We begin with a nanobody facing a DUF7793 domain-containing protein from an Anaerolineales bacterium. Everything described here, poses and outcomes alike, is computed by a structure prediction model rather than measured, and real binding may differ.

Target sequence: MPELTETSYGRIYQHDNGIIYIHVNDNVSLDLPDAIQIVADIRAFDSSGKARLLVVQGANNDMSFAAQTHLSKAKVLECFALVVQSRLQAEVAQFFVNLMKMFRSSFEMRIFYQLIPAETWLTQFHE

Starting nanobody: QVQLQESGGGLVQAGGSLRLSCAASGNISSNSIMGWYRQAPGKEREFVAAINSEGITDYADSVKGRFTISRDNAKNTVYLQMNSLKPEDTAVYYCASLNRGYWGQGTQVTVSS

Modelled complex:
């Protein structure tokens, strides 16, 4: 089993395939300190600056604009798959994709409704 | 918990204007993306417009240039200014808190030719 870290924002671990997984908690409001911690946690698992990240979205959560800005400018990822559970979550995620474009983020992001397609995309990203 | 209540709907002639309001109870102004959706009879609910906490907006292609979403965080209220209305804009309009999955009850907009 991968080593799992419990945090205020959720659970984070790195799988044997090299992908970092975050399962975001339900009912959280994330702010800039949380975003700083997320970036630091990713870097602790993968110091390359080109981590591949899979995030499973939790219910009823949000993130401040400052936190979103910090994540969009992060230099720790090459790709980021977000798994959402609803159409509204997908539309929230699309707002973040648009923000990434505004800030010319150094990583690519895609939105998925299911875990396996997200994992497949991340596994094949270097290819 | 958050409750969303729309107002400002009604009957208007094609080419006319309406302004919808969505009053929110509870704390939704800090981080929420707020939006407007609409549903015409026999059709699926569709996206109209959304606005984030910083005033960055997004619009469906069918309403760009005619509709304007705005928010007043001090009043915990979101607005949809609808100009140059067309009969195909006829629908029940719903306010939503996208992050939290909350919906208002809807307000009817009817545009007559």

How does this starting design sit? In the model, it lies against target helices that offer L88, E91, V92 and F95, and against nearby loops that include S29, N60, N61 and D62. From CDR1, the binder's N31 hydrogen-bonds to the target's D62, while I33 rests on V92 and F95. CDR2 gathers around two target phenylalanines: A50, N52, I56 and D58 all meet F95, and E54 and I56 meet F65. In CDR3, L98 covers L88, and R100 forms a salt bridge with D62 and hydrogen bonds to S29 and the backbone of N60. The framework residues Y37, F47 and W103 add contacts with L88 and E91.

Each variant below carries one substitution, made in the best design so far. Try to answer before reading on.

### G to E at position 101

G101 sits in the binder's CDR3 and only grazes the target's L88. Is G to E at position 101 harmful or helpful to the complex with the target?

Prediction: Helpful. This variant becomes the best design so far. E101 now hydrogen-bonds to the target's S86 and lies against L88. The likely reason is that glycine has no side chain to offer, whereas glutamate brings both length and a polar end.

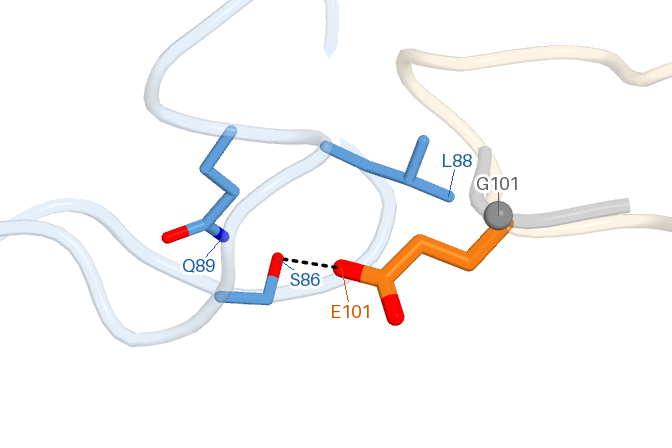
G to E at position 101, with the old side chain in gray, the new one in orange and the target's S86, L88 and Q89 in blue. Throughout, dashed lines are the polar contacts of just the one model drawn; the description keeps to bonds found in a majority of the models.

### N to I at position 52

N52, in CDR2, rests against the target's F95. True or false: compared with the best design so far, N to I at position 52 changes predicted binding to the target very little.

Prediction: False; binding deteriorates, and by a large margin. The best design keeps N52. The model finds no placement for this variant that it can trust, so there are no new contacts to interpret. Perhaps a polar side chain suits this spot better than a greasy one, but that is only an inference.

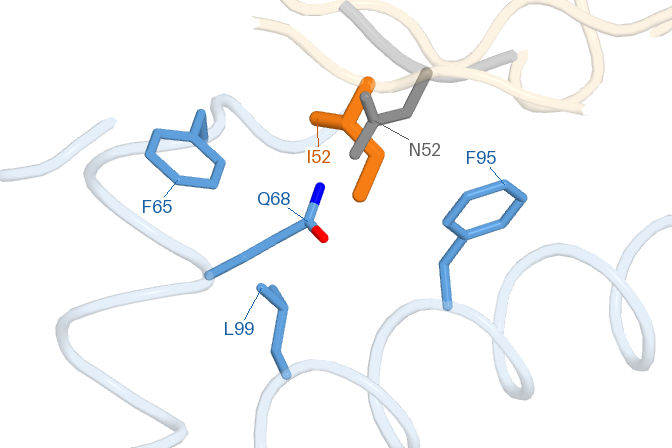
N to I at position 52, with the target's F65, Q68, F95 and L99.

### N to Q at position 99

N99, in CDR3, touches the target's D62 and V92. For the N to Q variant at position 99, indicate the direction of any change in predicted binding to the target.

Prediction: Upward; binding improves, and Q99 is carried forward. Q99 keeps both contacts and adds the target's N61, while the neighboring L98 gains contact with E91. Glutamine has the same amide group as asparagine on a longer side chain, which probably explains the wider reach.

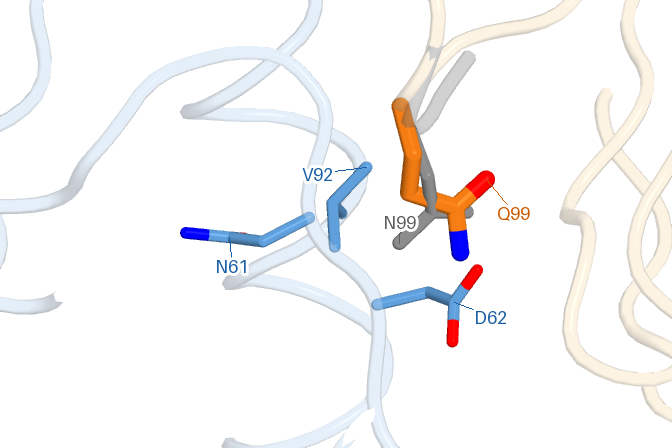
N to Q at position 99, with the target's N61, D62 and V92.

### A to V at position 50

A50, in CDR2, is a small residue resting on the target's F95. Consider A to V at position 50. Does it raise, lower, or preserve predicted binding to the target?

Prediction: Lowers it. A50 stays in the best design. V50 still meets F95, but the surroundings shift: the binder's Y37 gains contact with E91 and D58 gains a hydrogen bond to N98, while F47 loses E91 and D58 loses F95. The extra bulk may be crowding a space that suits alanine.

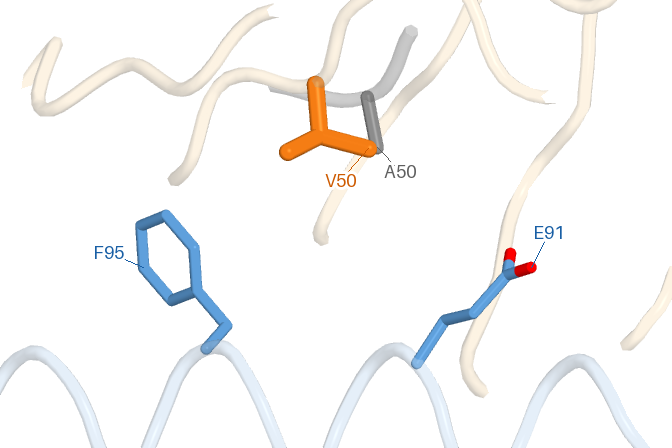
A to V at position 50, with the target's E91 and F95.

### D to P at position 58

D58, in CDR2, touches the target's E91 and F95, and its negative charge lies close to that of E91. Is D to P at position 58 harmful or helpful to the complex with the target?

Prediction: Harmful, and strongly so. The best design keeps D58. P58 holds on to F95 but not E91, and L98 also loses E91. Removing the like charges does not rescue the variant. Proline's stiffness may disturb the loop, though the contacts alone cannot show this.

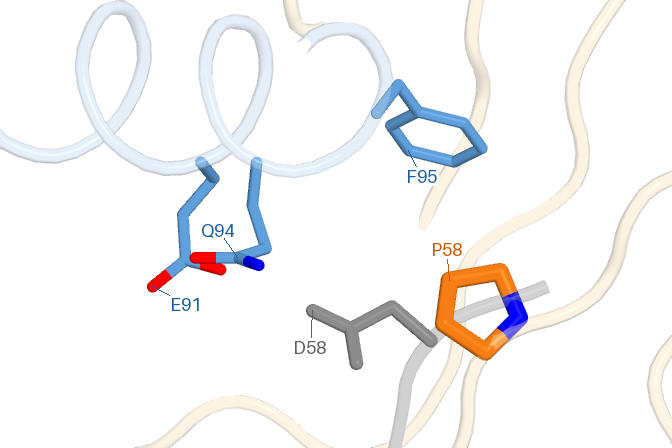
D to P at position 58, with the target's E91, Q94 and F95.

### A to I at position 50

A50 still rests on the target's F95, and now a larger greasy residue takes its place. True or false: compared with the best design so far, A to I at position 50 changes predicted binding to the target very little.

Prediction: False; binding deteriorates, and A50 stays. I50 touches F95 as before. Elsewhere, Y37 gains a hydrogen bond and contact with the target's E91, and I56 reaches L99, but I33 loses F95 and L98 loses E91. As with valine here, added size is the likely problem.

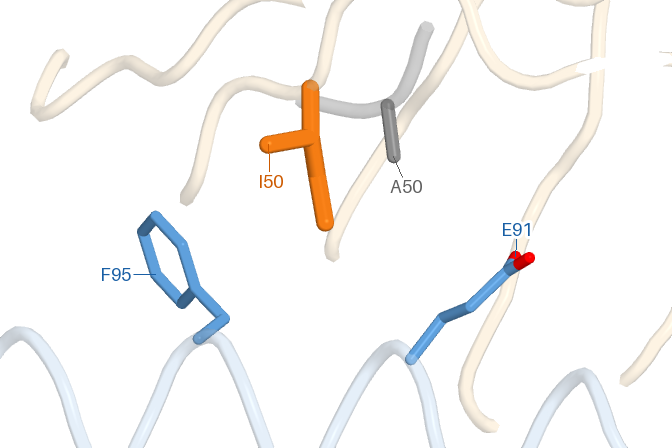
A to I at position 50, with the target's E91 and F95.

### A to I at position 96

A96 lies in CDR3 and has no steady contact with the target. For the A to I variant at position 96, indicate the direction of any change in predicted binding to the target.

Prediction: No directional change. The best design keeps A96. I96 now covers the target's L88, but E101 loses its hydrogen bond to S86, and the backbone of the binder's R45 loses one to R87. The greasy gain and the polar losses may roughly cancel.

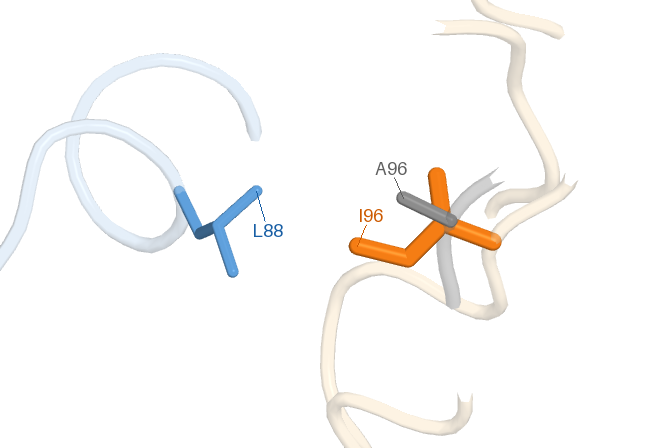
A to I at position 96, with the target's L88.

### I to L at position 51

I51, in CDR2, makes only marginal contact with the target's F95. Consider I to L at position 51. Does it raise, lower, or preserve predicted binding to the target?

Prediction: Preserves it, near enough. The best design is unchanged. L51 keeps the same slight contact with F95. That fits the chemistry, since isoleucine and leucine are equally greasy and alike in size.

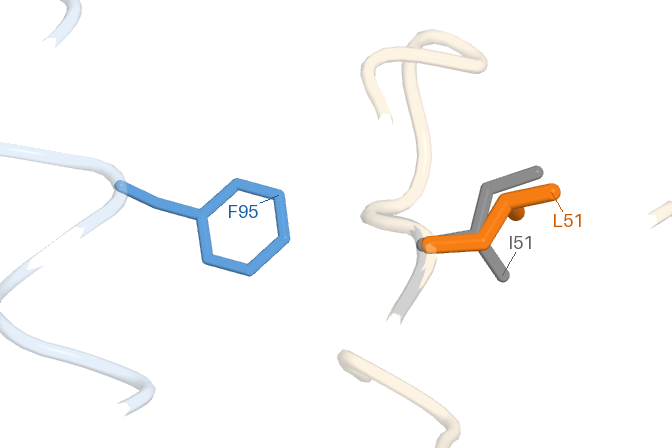
I to L at position 51, with the target's F95.

### N to E at position 52

N52 touches the target's F95. This time its replacement is longer and negatively charged. Is N to E at position 52 harmful or helpful to the complex with the target?

Prediction: Harmful. N52 remains in the best design. E52 meets both F65 and F95, so it touches more of the target than N52 does, while L98 loses E91. A likely reason is that a full negative charge gains little from lying against two greasy rings.

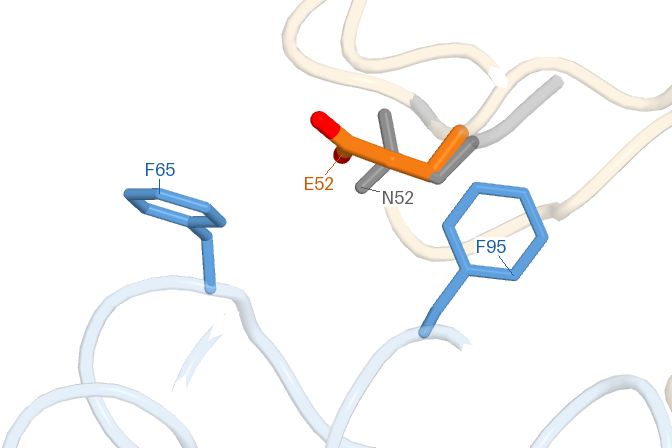
N to E at position 52, with the target's F65 and F95.

### T to N at position 57

T57, in CDR2, sits at the edge of the interface, just brushing the target's F95. True or false: compared with the best design so far, T to N at position 57 changes predicted binding to the target very little.

Prediction: False; binding deteriorates, so T57 stays. N57 brushes F95 just as T57 does, and no other contact changes. The contacts therefore do not explain this result.

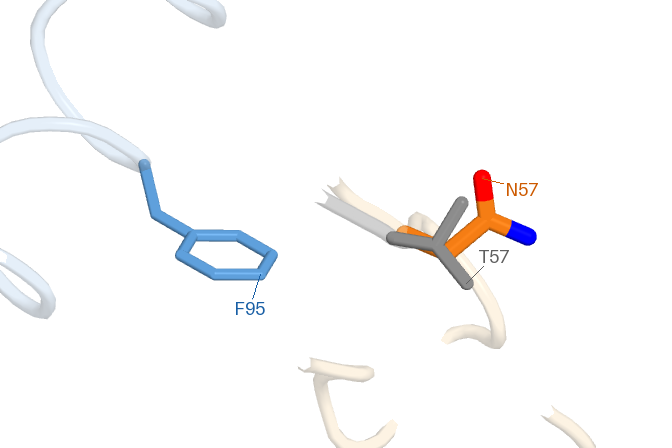
T to N at position 57, with the target's F95.

### L to Y at position 98

L98, in CDR3, nestles among the target's L88, E91 and V92. For the L to Y variant at position 98, indicate the direction of any change in predicted binding to the target.

Prediction: Downward; binding deteriorates sharply. The best design keeps L98. Y98 touches the same three residues, but R100 loses a hydrogen bond to the target's N60. Tyrosine is bulkier and carries a polar hydroxyl, so it may fit poorly where leucine sits well.

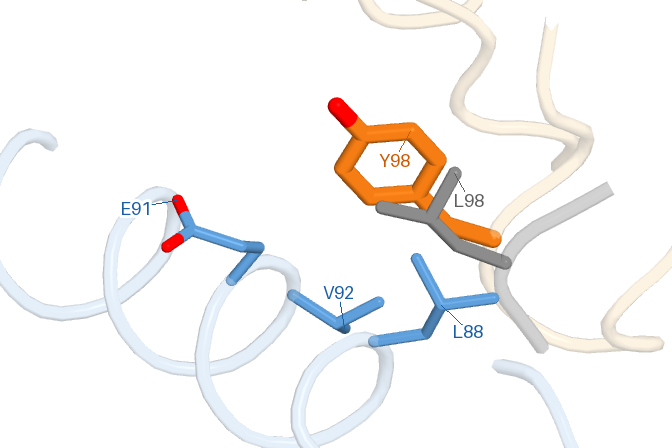
L to Y at position 98, with the target's L88, E91 and V92.

### I to M at position 56

I56, in CDR2, lies against the target's F65 and F95. Consider I to M at position 56. Does it raise, lower, or preserve predicted binding to the target?

Prediction: Raises it. M56 joins E101 and Q99 in the best design so far. It keeps both phenylalanines and adds the target's L99, although R100 loses a hydrogen bond to N60. Methionine is also greasy but longer and more flexible, which probably helps it reach the extra leucine.

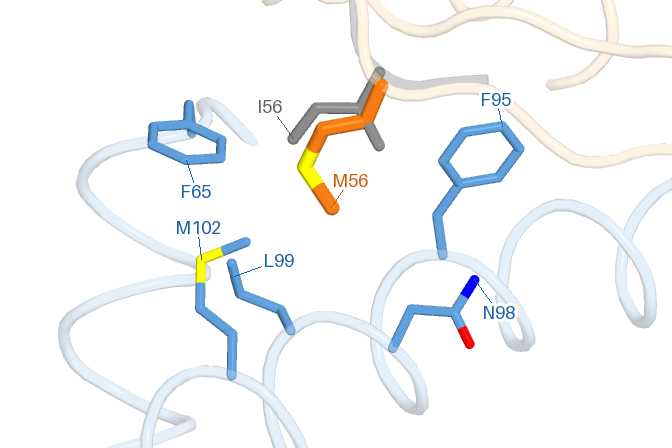
I to M at position 56, with the target's F65, F95, N98, L99 and M102.

### D to R at position 58

D58 touches the target's E91 and F95, with its negative charge near that of E91. Is D to R at position 58, which reverses the charge, harmful or helpful to the complex with the target?

Prediction: Neither; roughly neutral. D58 stays. R58 forms a salt bridge with E91 and also touches Q94 and F95, while the binder's E44 gains a salt bridge with the target's R87. On contacts alone we might expect a gain, and they do not explain why none appears.

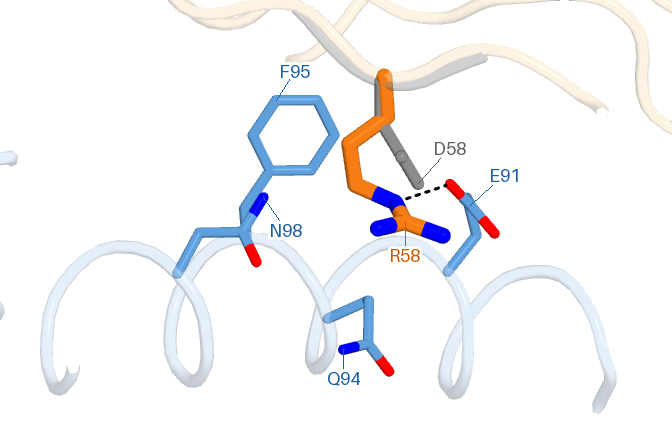
D to R at position 58, with the target's E91, Q94, F95 and N98.

### N to I at position 52, revisited

This substitution returns, now in a design that also carries Q99 and M56. N52 still touches the target's F95. True or false: compared with the best design so far, N to I at position 52 changes predicted binding to the target very little.

Prediction: False; binding deteriorates greatly, and N52 stays. This time I52 is seen resting on F95. Y37 gains a hydrogen bond and contact with E91, but F47 loses E91 and E54 loses F65. Again, a greasy side chain seems a poor substitute for a polar one here.

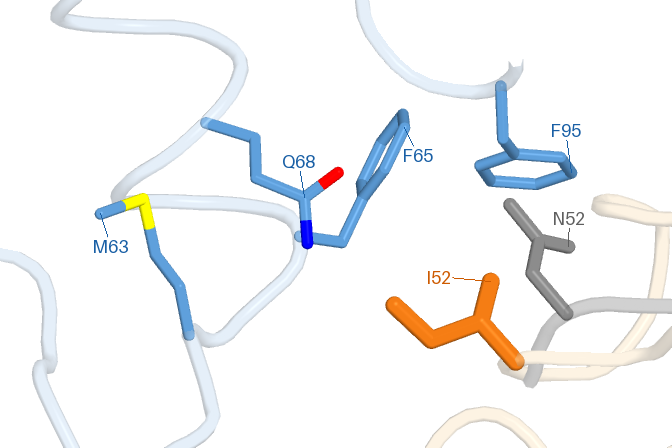
N to I at position 52 in the later design, with the target's M63, F65, Q68 and F95.

### N to M at position 31

N31, in CDR1, hydrogen-bonds to the target's D62 and also touches M63 and S64. For the N to M variant at position 31, indicate the direction of any change in predicted binding to the target.

Prediction: Downward; binding deteriorates by a large margin. N31 stays. M31 has no steady contact with the target, and the binder's S29 loses its own hydrogen bond to D62, though L98 gains L88. Methionine's greasy side chain cannot replace asparagine's hydrogen bond to D62, which is a likely part of the loss.

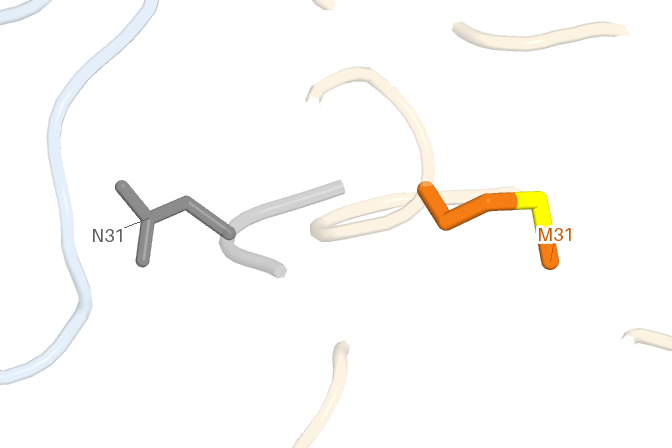
N to M at position 31, with the old binder laid onto the new pose; no target residue is close enough to be drawn.

### Q to D at position 99

Q99 touches the target's D62 and V92. Consider Q to D at position 99. Does it raise, lower, or preserve predicted binding to the target?

Prediction: Lowers it. The best design keeps Q99. D99 still touches D62 but loses V92. Nearby, R100 gains a hydrogen bond to the backbone of V28 and contact with N61; L98 exchanges V92 for L88, and D58 loses E91. Aspartate is shorter and places a negative charge near the negative D62, a probable handicap.

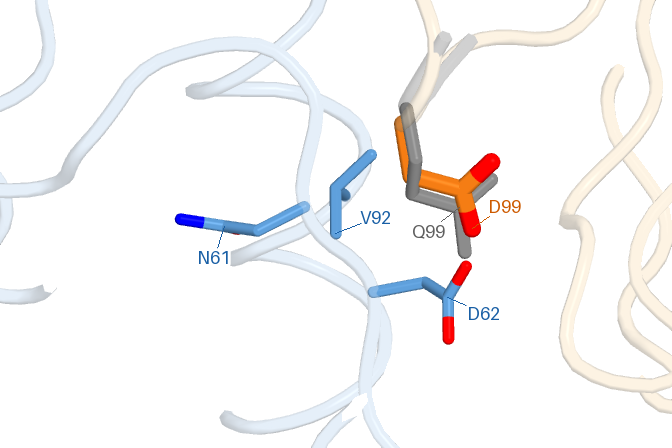
Q to D at position 99, with the target's N61, D62 and V92.

### L to N at position 98

In the current best design, L98 rests on the target's E91 and V92. Is L to N at position 98 harmful or helpful to the complex with the target?

Prediction: Harmful, by a wide margin. L98 stays. The model gives no dependable pose for this variant, so its contacts cannot be read. The likely reason is that asparagine is polar and gives up the greasy surface that leucine offers to V92.

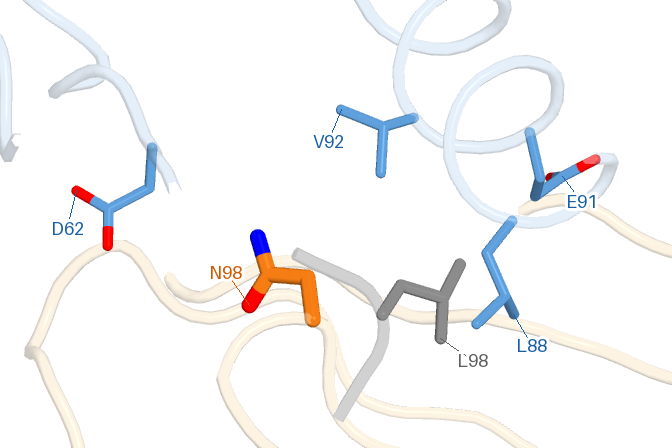
L to N at position 98, with the variant laid onto the earlier design's pose, and the target's D62, L88, E91 and V92.

### N to D at position 31

N31 hydrogen-bonds to the target's D62 and touches M63 and S64. Aspartate is nearly the same size but negatively charged. True or false: compared with the best design so far, N to D at position 31 changes predicted binding to the target very little.

Prediction: False; binding deteriorates severely, and N31 stays. D31 touches only S64, and the binder's S29 loses its hydrogen bond to D62, while M56 gains N98. Repulsion between D31 and the target's D62 is the probable cause.

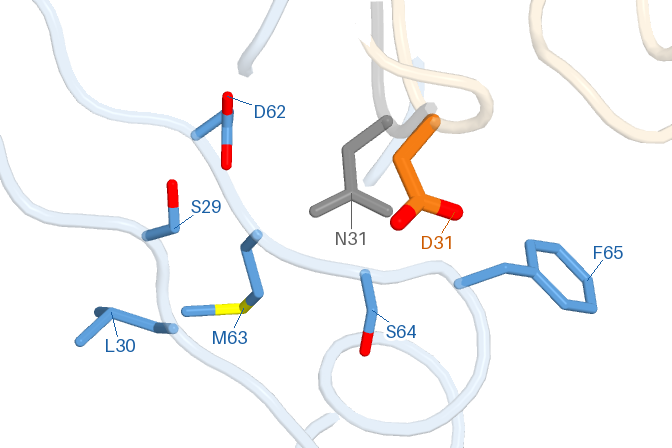
N to D at position 31, with the target's S29, L30, D62, M63, S64 and F65.

### N to W at position 52

N52 touches the target's F95, and tryptophan would bring a large aromatic surface to the same place. For the N to W variant at position 52, indicate the direction of any change in predicted binding to the target.

Prediction: Downward; binding deteriorates by a large margin, so N52 stays. W52 covers both F65 and F95. The binder's S29 and N31 pick up hydrogen bonds to the target's S29, D31 and the backbone of L30, but I33 loses V92, F47 loses E91 and M56 loses F95. Tryptophan's bulk probably displaces these neighbors.

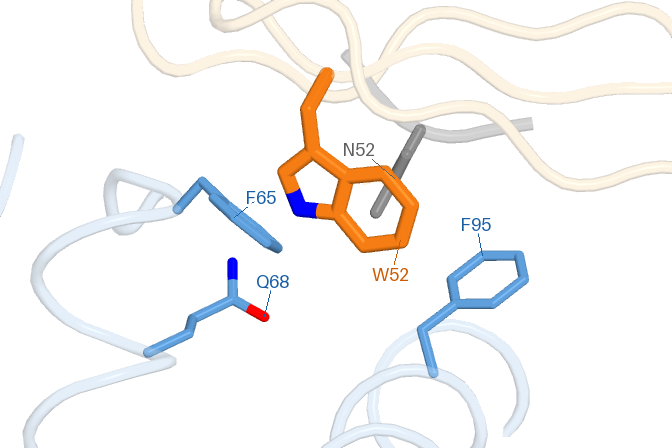
N to W at position 52, with the target's F65, Q68 and F95.

### What this target wants from a binder

The best design overall carries three substitutions: E101, Q99 and M56. Together they give a large predicted improvement over the starting nanobody.

Final sequence: QVQLQESGGGLVQAGGSLRLSCAASGNISSNSIMGWYRQAPGKEREFVAAINSEGMTDYADSVKGRFTISRDNAKNTVYLQMNSLKPEDTAVYYCASLQREYWGQGTQVTVSS

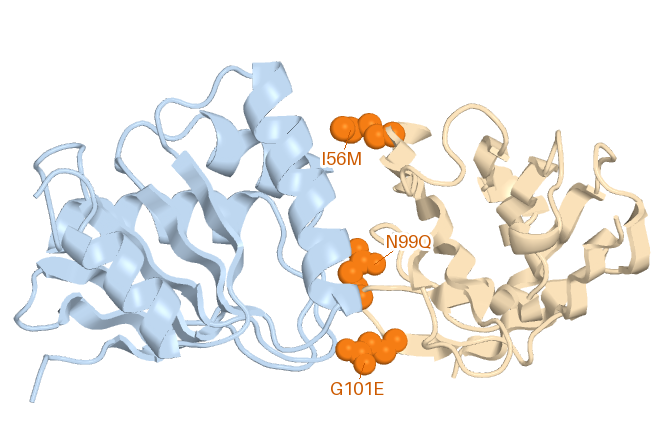
The whole final complex, with the target in pale blue, the binder in pale orange and the side chains that differ from the start shown as orange spheres.

What do the predictions favor? Around the target's F65, F95 and L99, they favor a long, flexible, greasy side chain at position 56, with small alanine at 50 and asparagine at 52. Valine and isoleucine are both unfavorable at 50, and isoleucine, glutamate and tryptophan all are at 52. More contact with the phenylalanines is therefore no guarantee of a better design.

Beside the target's D62, they favor uncharged amides: asparagine at 31 and glutamine at 99. Aspartate is unfavorable at both. R100 supplies the positive charge that pairs with D62, although no variant tests it. Near L88, E91 and V92, leucine suits position 98 better than tyrosine or asparagine does, and glutamate at 101 reaches S86.

Other positions are less clear-cut. Position 58 accepts aspartate or arginine about equally but not proline, and 51 and 96 tolerate the greasy changes tried. At 57, threonine is preferred to asparagine for reasons the contacts do not reveal.